User: What is the target, and where does the binder sit on it?

Model: It is an acyl carrier protein from Spirochaetota. The site is a mostly helical patch where hydrophobic side chains lie beside acidic ones. All structures and binding outcomes here come from computation, not measurement.

User: Here is the target: MSEKNSDTFEKVKEIISQVLRDDLDIKYESHLQEDLGAESIDIMSLLIEFEDQFGKEIPDEDIPKLLTVGNIVQYIDANLKD

The starting binder is a nanobody, numbered sequentially along its chain: QVQLQESGGGLVQAGGSLRLSCAASGSISRIIVTGWYRQAPGKQRELLASIDFLGSTEYADSVKDRFTISRDNAKNTVYLQINSLKPEDTAVYYCNSEKLIRPHPIKSYWGQGTQVTVSS

Folding the sequences together gives this model.
């Protein structure tokens, strides 16, 4: 099973496109700030949207760990899906 | 609710230094950014420095050589070190935190302020 082609990865790409811009080339290894141009408020808004979509809260201490698309996908699969 | 309490102000001679503290308590999750502002009598409040949840800092050009913002996450406290103080730095200094809260995406919280008075 490739995480680069998972249902979670596709949903994460969709959410990032909705919050940032719909013309981004979003890759599994993409960094939200360095590659996708997210500001700190965008990152927090994305994480709130992930909580809404997946129904669980993300602790503040985990947020700095979630700066790449891949980190987000892995976090969601491990912590936000029941 | 976020509660912000400033401290560390006082009377100081020109050329001196102070460290201001902004202690946060209450529901402090999801704070995006904390900033230090000042307001002198008859002037508009101005942003001096800010630090975001990732540790990135920004400074007003007028103070970037003399002021340093920092954060101690264990104490939930943001500091402003203010050096080489001048009489024109006399003002009330305020801290402000912005927090994401559903359904309203951003809410702003202010402390009560701490007076800094610089004598010549």
């Amino acid at each position: 099973m490739s995480e680069k082609n998972s249902d979670t990865f596709e949903k994460v790409k969709e959410i990032i496109s909705q919050v940032l811009r719909d013309d981004l080339d979003i890759k599994y290894e993409s960094h939200l700030q360095e590659d996708l141009g997210a500001e700190s408020i965008d990152i927090m808004s994305l994480l709130i949207e992930f909580e809404d979509q997946f129904g669980k809260e993300i602790p503040d201490e985990d947020i700095p760990k979630l700066l790449t698309v891949g980190n987000i996908v892995q976090y969601i699969d491990a912590n936000l899906k029941d | 609710q976020v509660q912000l309490q400033e401290s560390g102000g006082g009377l100081v001679q020109a050329g001196g230094s102070l460290r201001l503290s902004c202690a946060a308590s209450g529901s402090i999750s999801r704070i995006i950014v904390t900033g230090w502002y000042r307001q002198a009598p008859g002037k508009q409040r101005e942003l001096l420095a800010s630090i975001d949840f990732l540790g990135s800092t920004e400074y007003a050009d007028s103070v970037k050589d003399r002021f340093t913002i920092s954060r101690d996450n264990a104490k939930n406290t943001v500091y402003l070190q203010i050096n080489s103080l001048k009489p024109e730095d006399t003002a009330v200094y305020y801290c402000n935190s912005e927090k994401l809260i559903r359904p309203h995406p951003i809410k702003s919280y202010w402390g009560q302020g701490t007076q800094v008075t610089v004598s010549s």

Substitutions are in the binder, and each design is compared with the best so far, the reference. Would R30I with F53M hurt binding?

Model: Yes, it's predicted to hurt badly. R30, in CDR1, lies against target M44, forms salt bridges with E51 and D60, and hydrogen-bonds to the backbone of I58. F53, in CDR2, nestles among target S40, I43, M44 and I63. The design gives up both charge and ring, and cannot be placed reliably on the target.

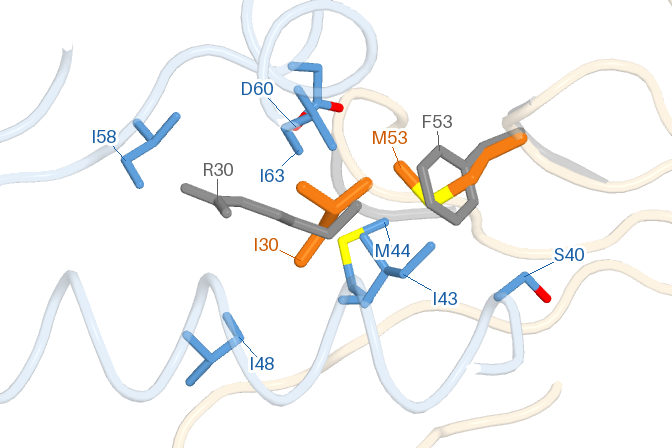
R30I and F53M laid onto the earlier pose near target M44, D60 and I63, with old side chains gray, new ones orange and target residues blue. The close-ups each come from a single predicted structure, whose polar contacts are dashed; the discussion ignores those that don't recur across predictions.

User: Is D52K worth ordering? Does it bind better or worse?

Model: Worse; predicted binding drops. Binder D52, in CDR2, only grazes target S40, yet lysine leaves the pose uncertain. So light a contact doesn't explain the loss.

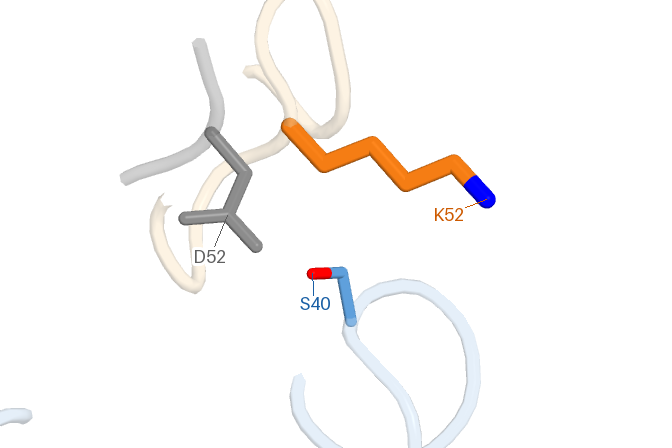
D52K beside target S40.

User: How do F53Y and L54I affect the favourability of binding?

Model: It goes down sharply in the prediction, with no dependable pose. Tyrosine adds a hydroxyl to a ring in largely hydrophobic surroundings. Isoleucine moves the branch point of L54, which brushes target Q33, I43 and P64. Either could be responsible.

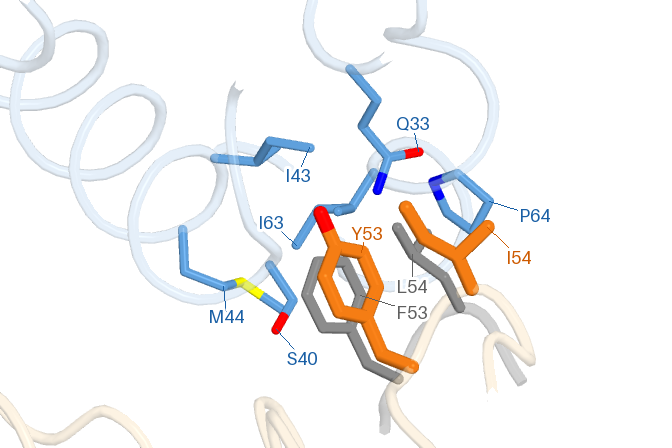
F53Y and L54I near target Q33, I43, M44, I63 and P64.

User: Does R30Y with F53Y make the binder stick better?

Model: No, it is expected to bind worse, and its placement is unclear. Tyrosine cannot form R30's salt bridges, and the hydroxyl at 53 may again be awkward to bury, but the effects can't be separated.

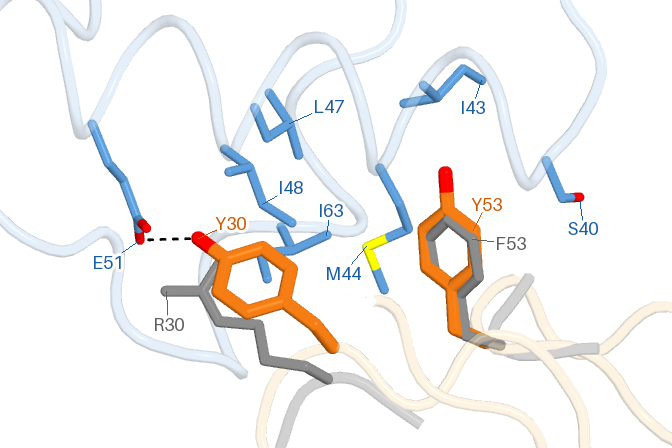
R30Y and F53Y near target I43, M44, I48, E51 and I63.

User: Would F53M alone hurt?

Model: Yes, it's predicted to hurt a great deal, and no clear pose emerges. Methionine is hydrophobic too, so the patch around target I43, M44 and I63 probably needs the broad, rigid shape of the phenyl ring.

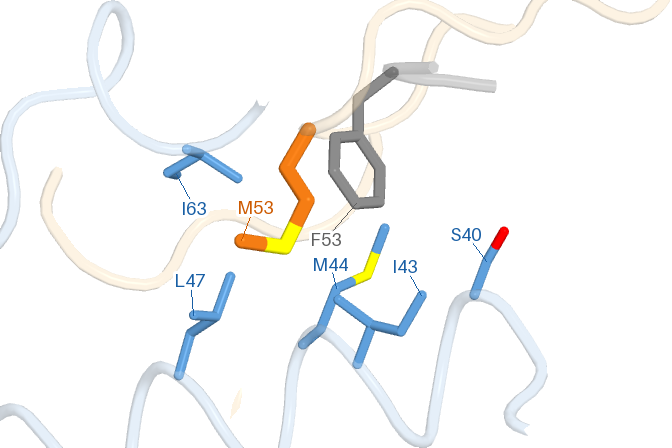
F53M among target S40, I43, M44, L47 and I63.

User: Should I expect better or worse from I28V with L54V?

Model: Much worse; computed binding falls steeply. I28, in CDR1, only skims target D60, and L54 is similarly peripheral. Each loses just one carbon, yet the pose becomes unreliable. The contacts offer little explanation.

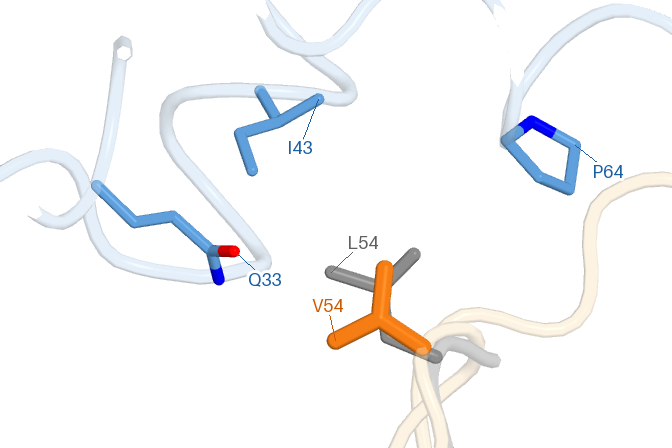
L54V near target Q33, I43 and P64.

User: What do S29R and I106M do to favourability?

Model: It is essentially unaffected in the model. S29, in CDR1, hardly reaches target D60, whereas R29 forms salt bridges with E51, E57 and D60 and hydrogen-bonds to the I58 backbone. Meanwhile binder R30 loses its hydrogen bonds to I58 and D60, so the arginines may simply be trading roles. In CDR3, M106 rests on target I41 as isoleucine does. The reference stays.

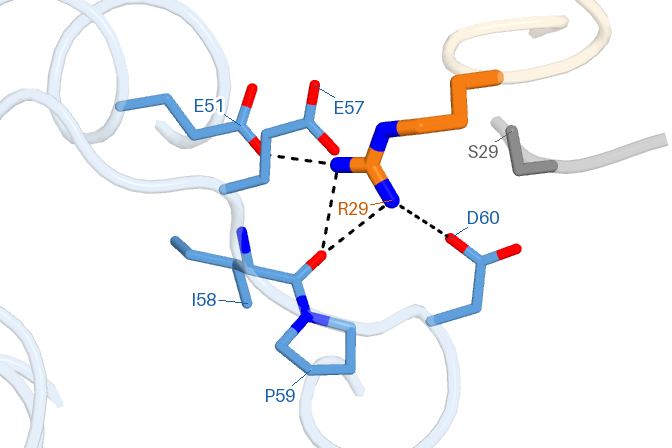
S29R near target E51, E57, I58 and D60.

User: Does I32V with P105V improve binding?

Model: Yes, it is predicted to, and this becomes the reference. In CDR1, I32 touches target I41 and M44, while the smaller V32 touches S40 and M44. Position 105, in CDR3, makes no lasting contact either way.

Binder L100 gains contact with target S45, and P103 with S45 and I48. R30 lets go of target I58 and D60, and R102 loses its salt bridge to the target's D52. A smaller side chain or a loop freed of a proline may let CDR3 settle against the helix, but neither substitution can be credited alone.

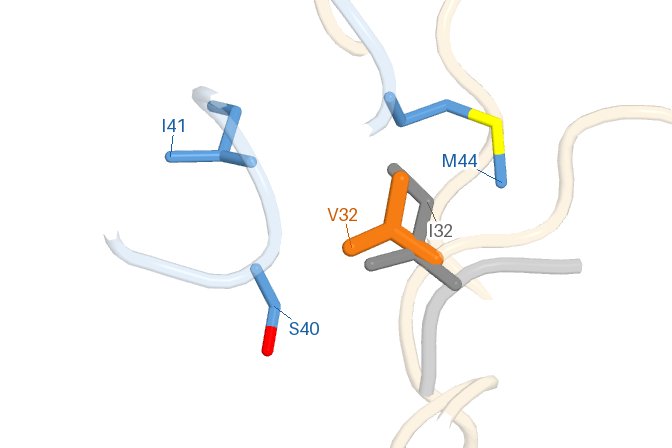
I32V beside target S40, I41 and M44.

User: Would R30S with D52I hurt?

Model: Yes, severely, according to the prediction, which finds no trustworthy pose. In the new reference, R30 lies across target M44 and I48 and pairs with E51, while binder D52 hydrogen-bonds to target S40. Serine is probably too short to do the first job, and isoleucine's side chain cannot do the second.

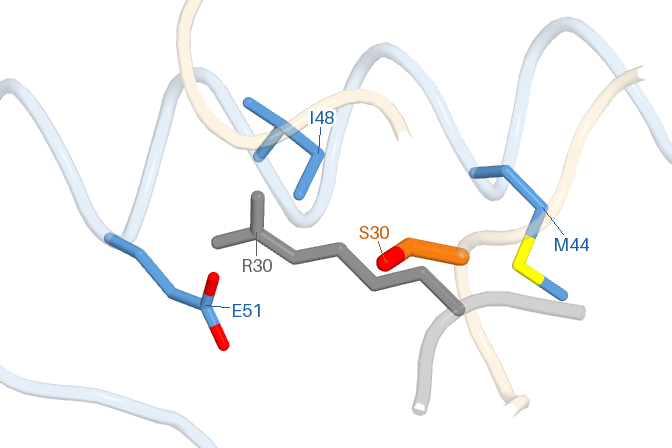
R30S near target M44, I48 and E51.

User: If I order S29D, does it bind better or worse?

Model: Neither; predicted binding is about the same, so the reference stays. Serine's faint contact with target D60 disappears, and aspartate finds no regular partner. The position seems exposed enough to tolerate an acid.

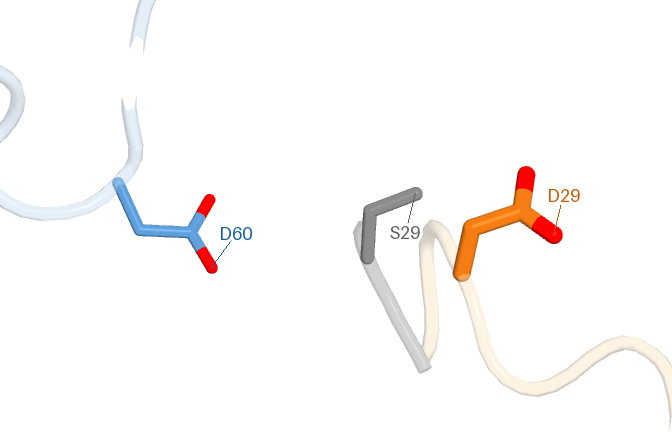
S29D near target D60.

User: How does favourability respond to V32K with F53Y?

Model: It is computed to go down a long way, leaving the pose unresolved. V32 sits against target S40 and M44, where a long, charged lysine may fit poorly. Tyrosine at 53 could equally be the cause.

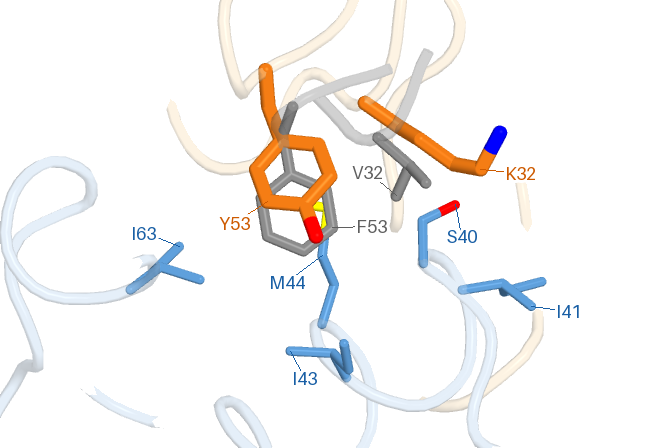
F53Y and V32K near target S40, I41, I43, M44 and I63.

User: Does I106R make it stick better?

Model: No, modelled binding stays roughly where it is, and the reference is unchanged. Arginine leans on target I41 just as isoleucine and methionine do. A stretch of hydrocarbon seems sufficient here.

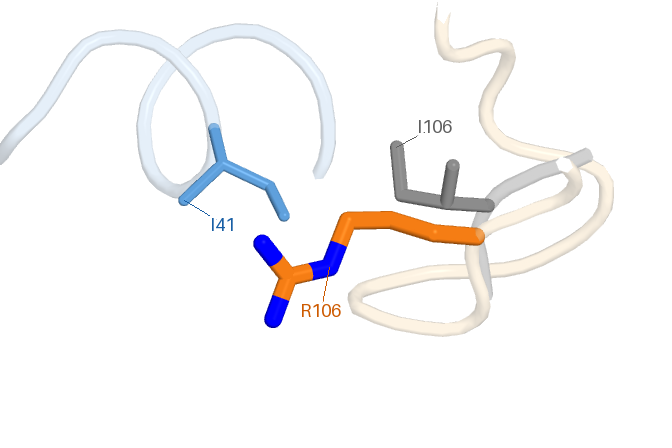
I106R against target I41.

User: Would L54A hurt?

Model: Yes, the predicted loss is large, and the binder has no well-defined placement. L54 only lightly meets target Q33, I43 and L67, but this substitution isolates it. Leucine may cover the edge of the hydrophobic patch or support neighbouring binder F53 in a way alanine cannot.

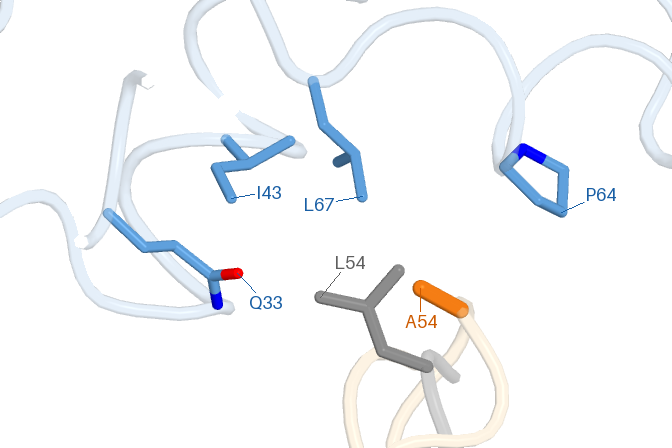
L54A near target Q33, I43, P64 and L67.

User: Is R30M with H104I a better or worse one to order?

Model: Far worse; expected binding drops and the pose is in doubt. H104, in CDR3, touches target V19, I41 and S45, and hydrogen-bonds to D42 and, through its backbone, to S45. Isoleucine has no polar side chain for D42, and methionine cannot keep R30's salt bridge to target E51. Either loss may matter.

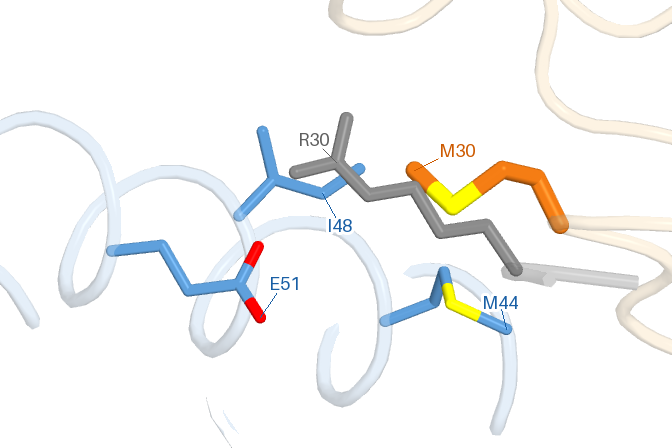
R30M near target M44, I48 and E51.

User: What happens to favourability with R30G and D52A?

Model: It goes down heavily in the model, without a convincing pose. Glycine removes the side chain that spans target M44, I48 and E51, and alanine removes the carboxylate that bonds to S40. Their shares of the loss are unknown.

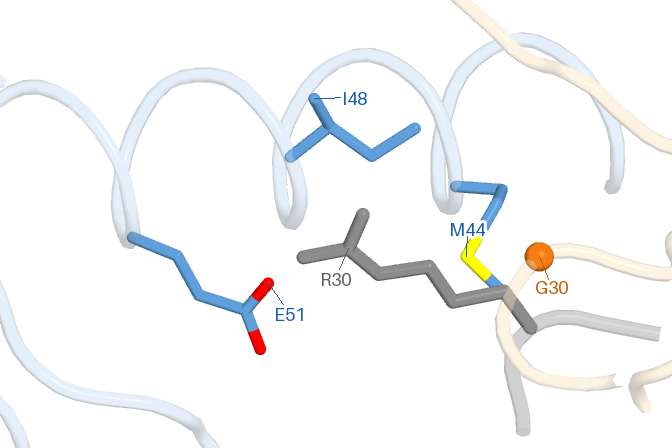
R30G near target M44, I48 and E51.

User: Does I101T with K107E help it stick?

Model: Yes, predicted binding improves, and both substitutions enter the reference. Neither CDR3 position touches the target consistently, before or after, so contacts don't explain the gain. An indirect effect on the loop's shape is possible.

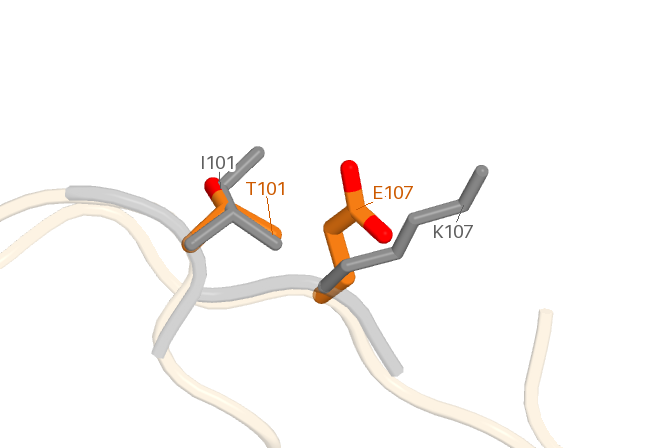
I101T and K107E, with no target residue close enough to be drawn.

User: Would R30H hurt?

Model: No, it should help, actually, and it becomes the reference. Histidine keeps arginine's contact with target M44 and I48, and replaces the salt bridge to E51 with a hydrogen bond. A full positive charge appears unnecessary, and the compact ring may do both jobs with less flexibility to lose.

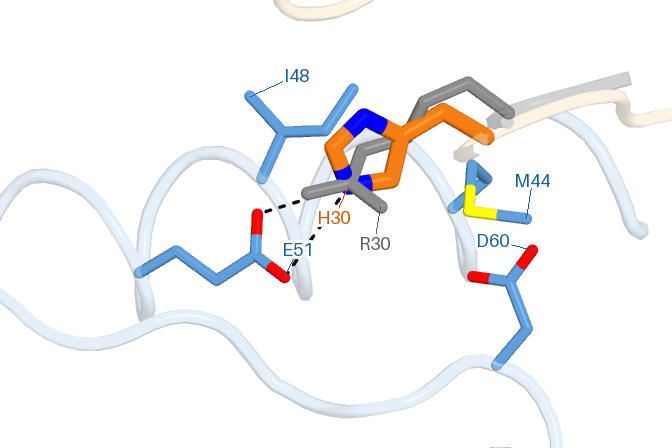
R30H near target M44, I48, E51 and D60.

User: Would ordering F53T with P103I get me better or worse binding?

Model: Worse; binding is predicted to drop. Of F53's target partners, threonine keeps only M44, losing S40, I43 and I63. In CDR3, I103 gives up proline's hold on target S45 and I48. Binder H104 moves from target V19, I41 and D42 toward I48, and R102 gains salt bridges to target E51 and D52. Those charge pairs apparently don't make up for the lost fit.

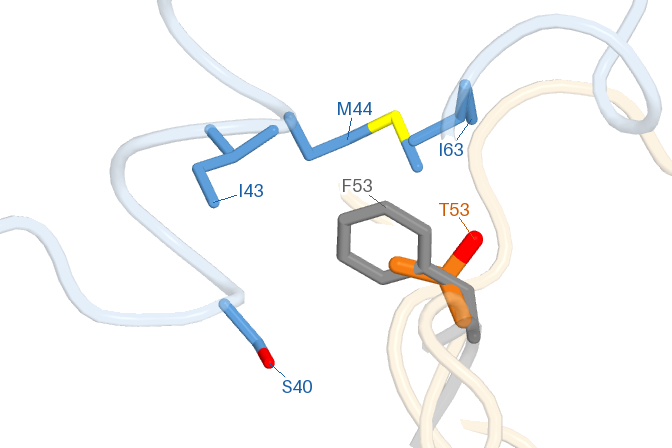
F53T near target S40, I43, M44 and I63.

User: How does H30L affect favourability?

Model: The prediction has it going down sharply. Leucine still lies against target M44 and I48 but cannot hydrogen-bond to E51. Since arginine and histidine both engage that glutamate, the polar link is probably what is missing.

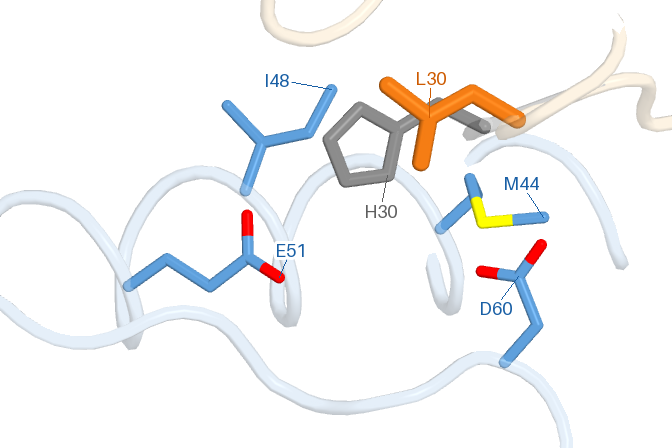
H30L near target M44, I48, E51 and D60.

User: Which design is best overall?

Model: The one carrying R30H, I32V, I101T, P105V and K107E. It is predicted to bind far better than the start, with moderate confidence in the modelled interface.

Its sequence is: QVQLQESGGGLVQAGGSLRLSCAASGSISHIVVTGWYRQAPGKQRELLASIDFLGSTEYADSVKDRFTISRDNAKNTVYLQINSLKPEDTAVYYCNSEKLTRPHVIESYWGQGTQVTVSS

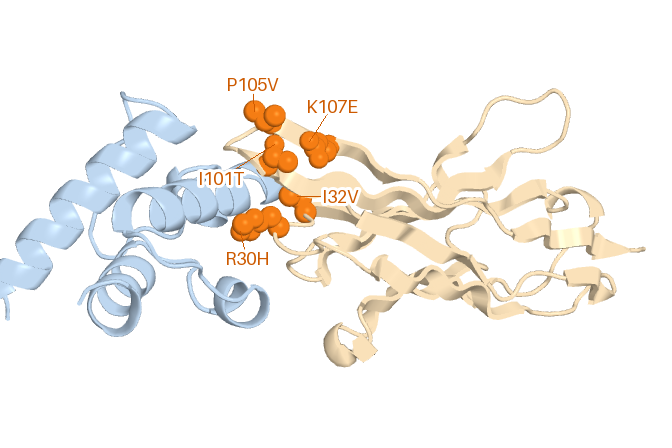
The whole final complex, with the target pale blue, the binder pale orange and side chains that differ from the start as orange spheres.

User: What does this target want from a binder?

Model: The predictions favor close hydrophobic cover of the helix bearing target I41, M44 and I48, with hydrogen bonds at its edges. At binder 53 they favor phenylalanine against target I43, M44 and I63, with leucine at 54 reaching P64 and L67. Binder 30 needs a side chain that both covers M44 and I48 and bonds to E51; histidine does best.

The best design also has a small hydrophobic V32 on target S40, I41 and M44, and binder D52 beside S40. From CDR3, L100 and P103 cover target S45 and I48, while H104 bonds to D42, though these residues are never varied alone. V105, T101 and E107 come from favourable pairs and make no steady contact. Binder 29 and 106 look tolerant.

The predictions argue against replacing F53, shrinking L54, putting lysine at 52 or making position 30 purely hydrophobic. Although the target is acidic, the designs that add salt bridges bring no predicted gain.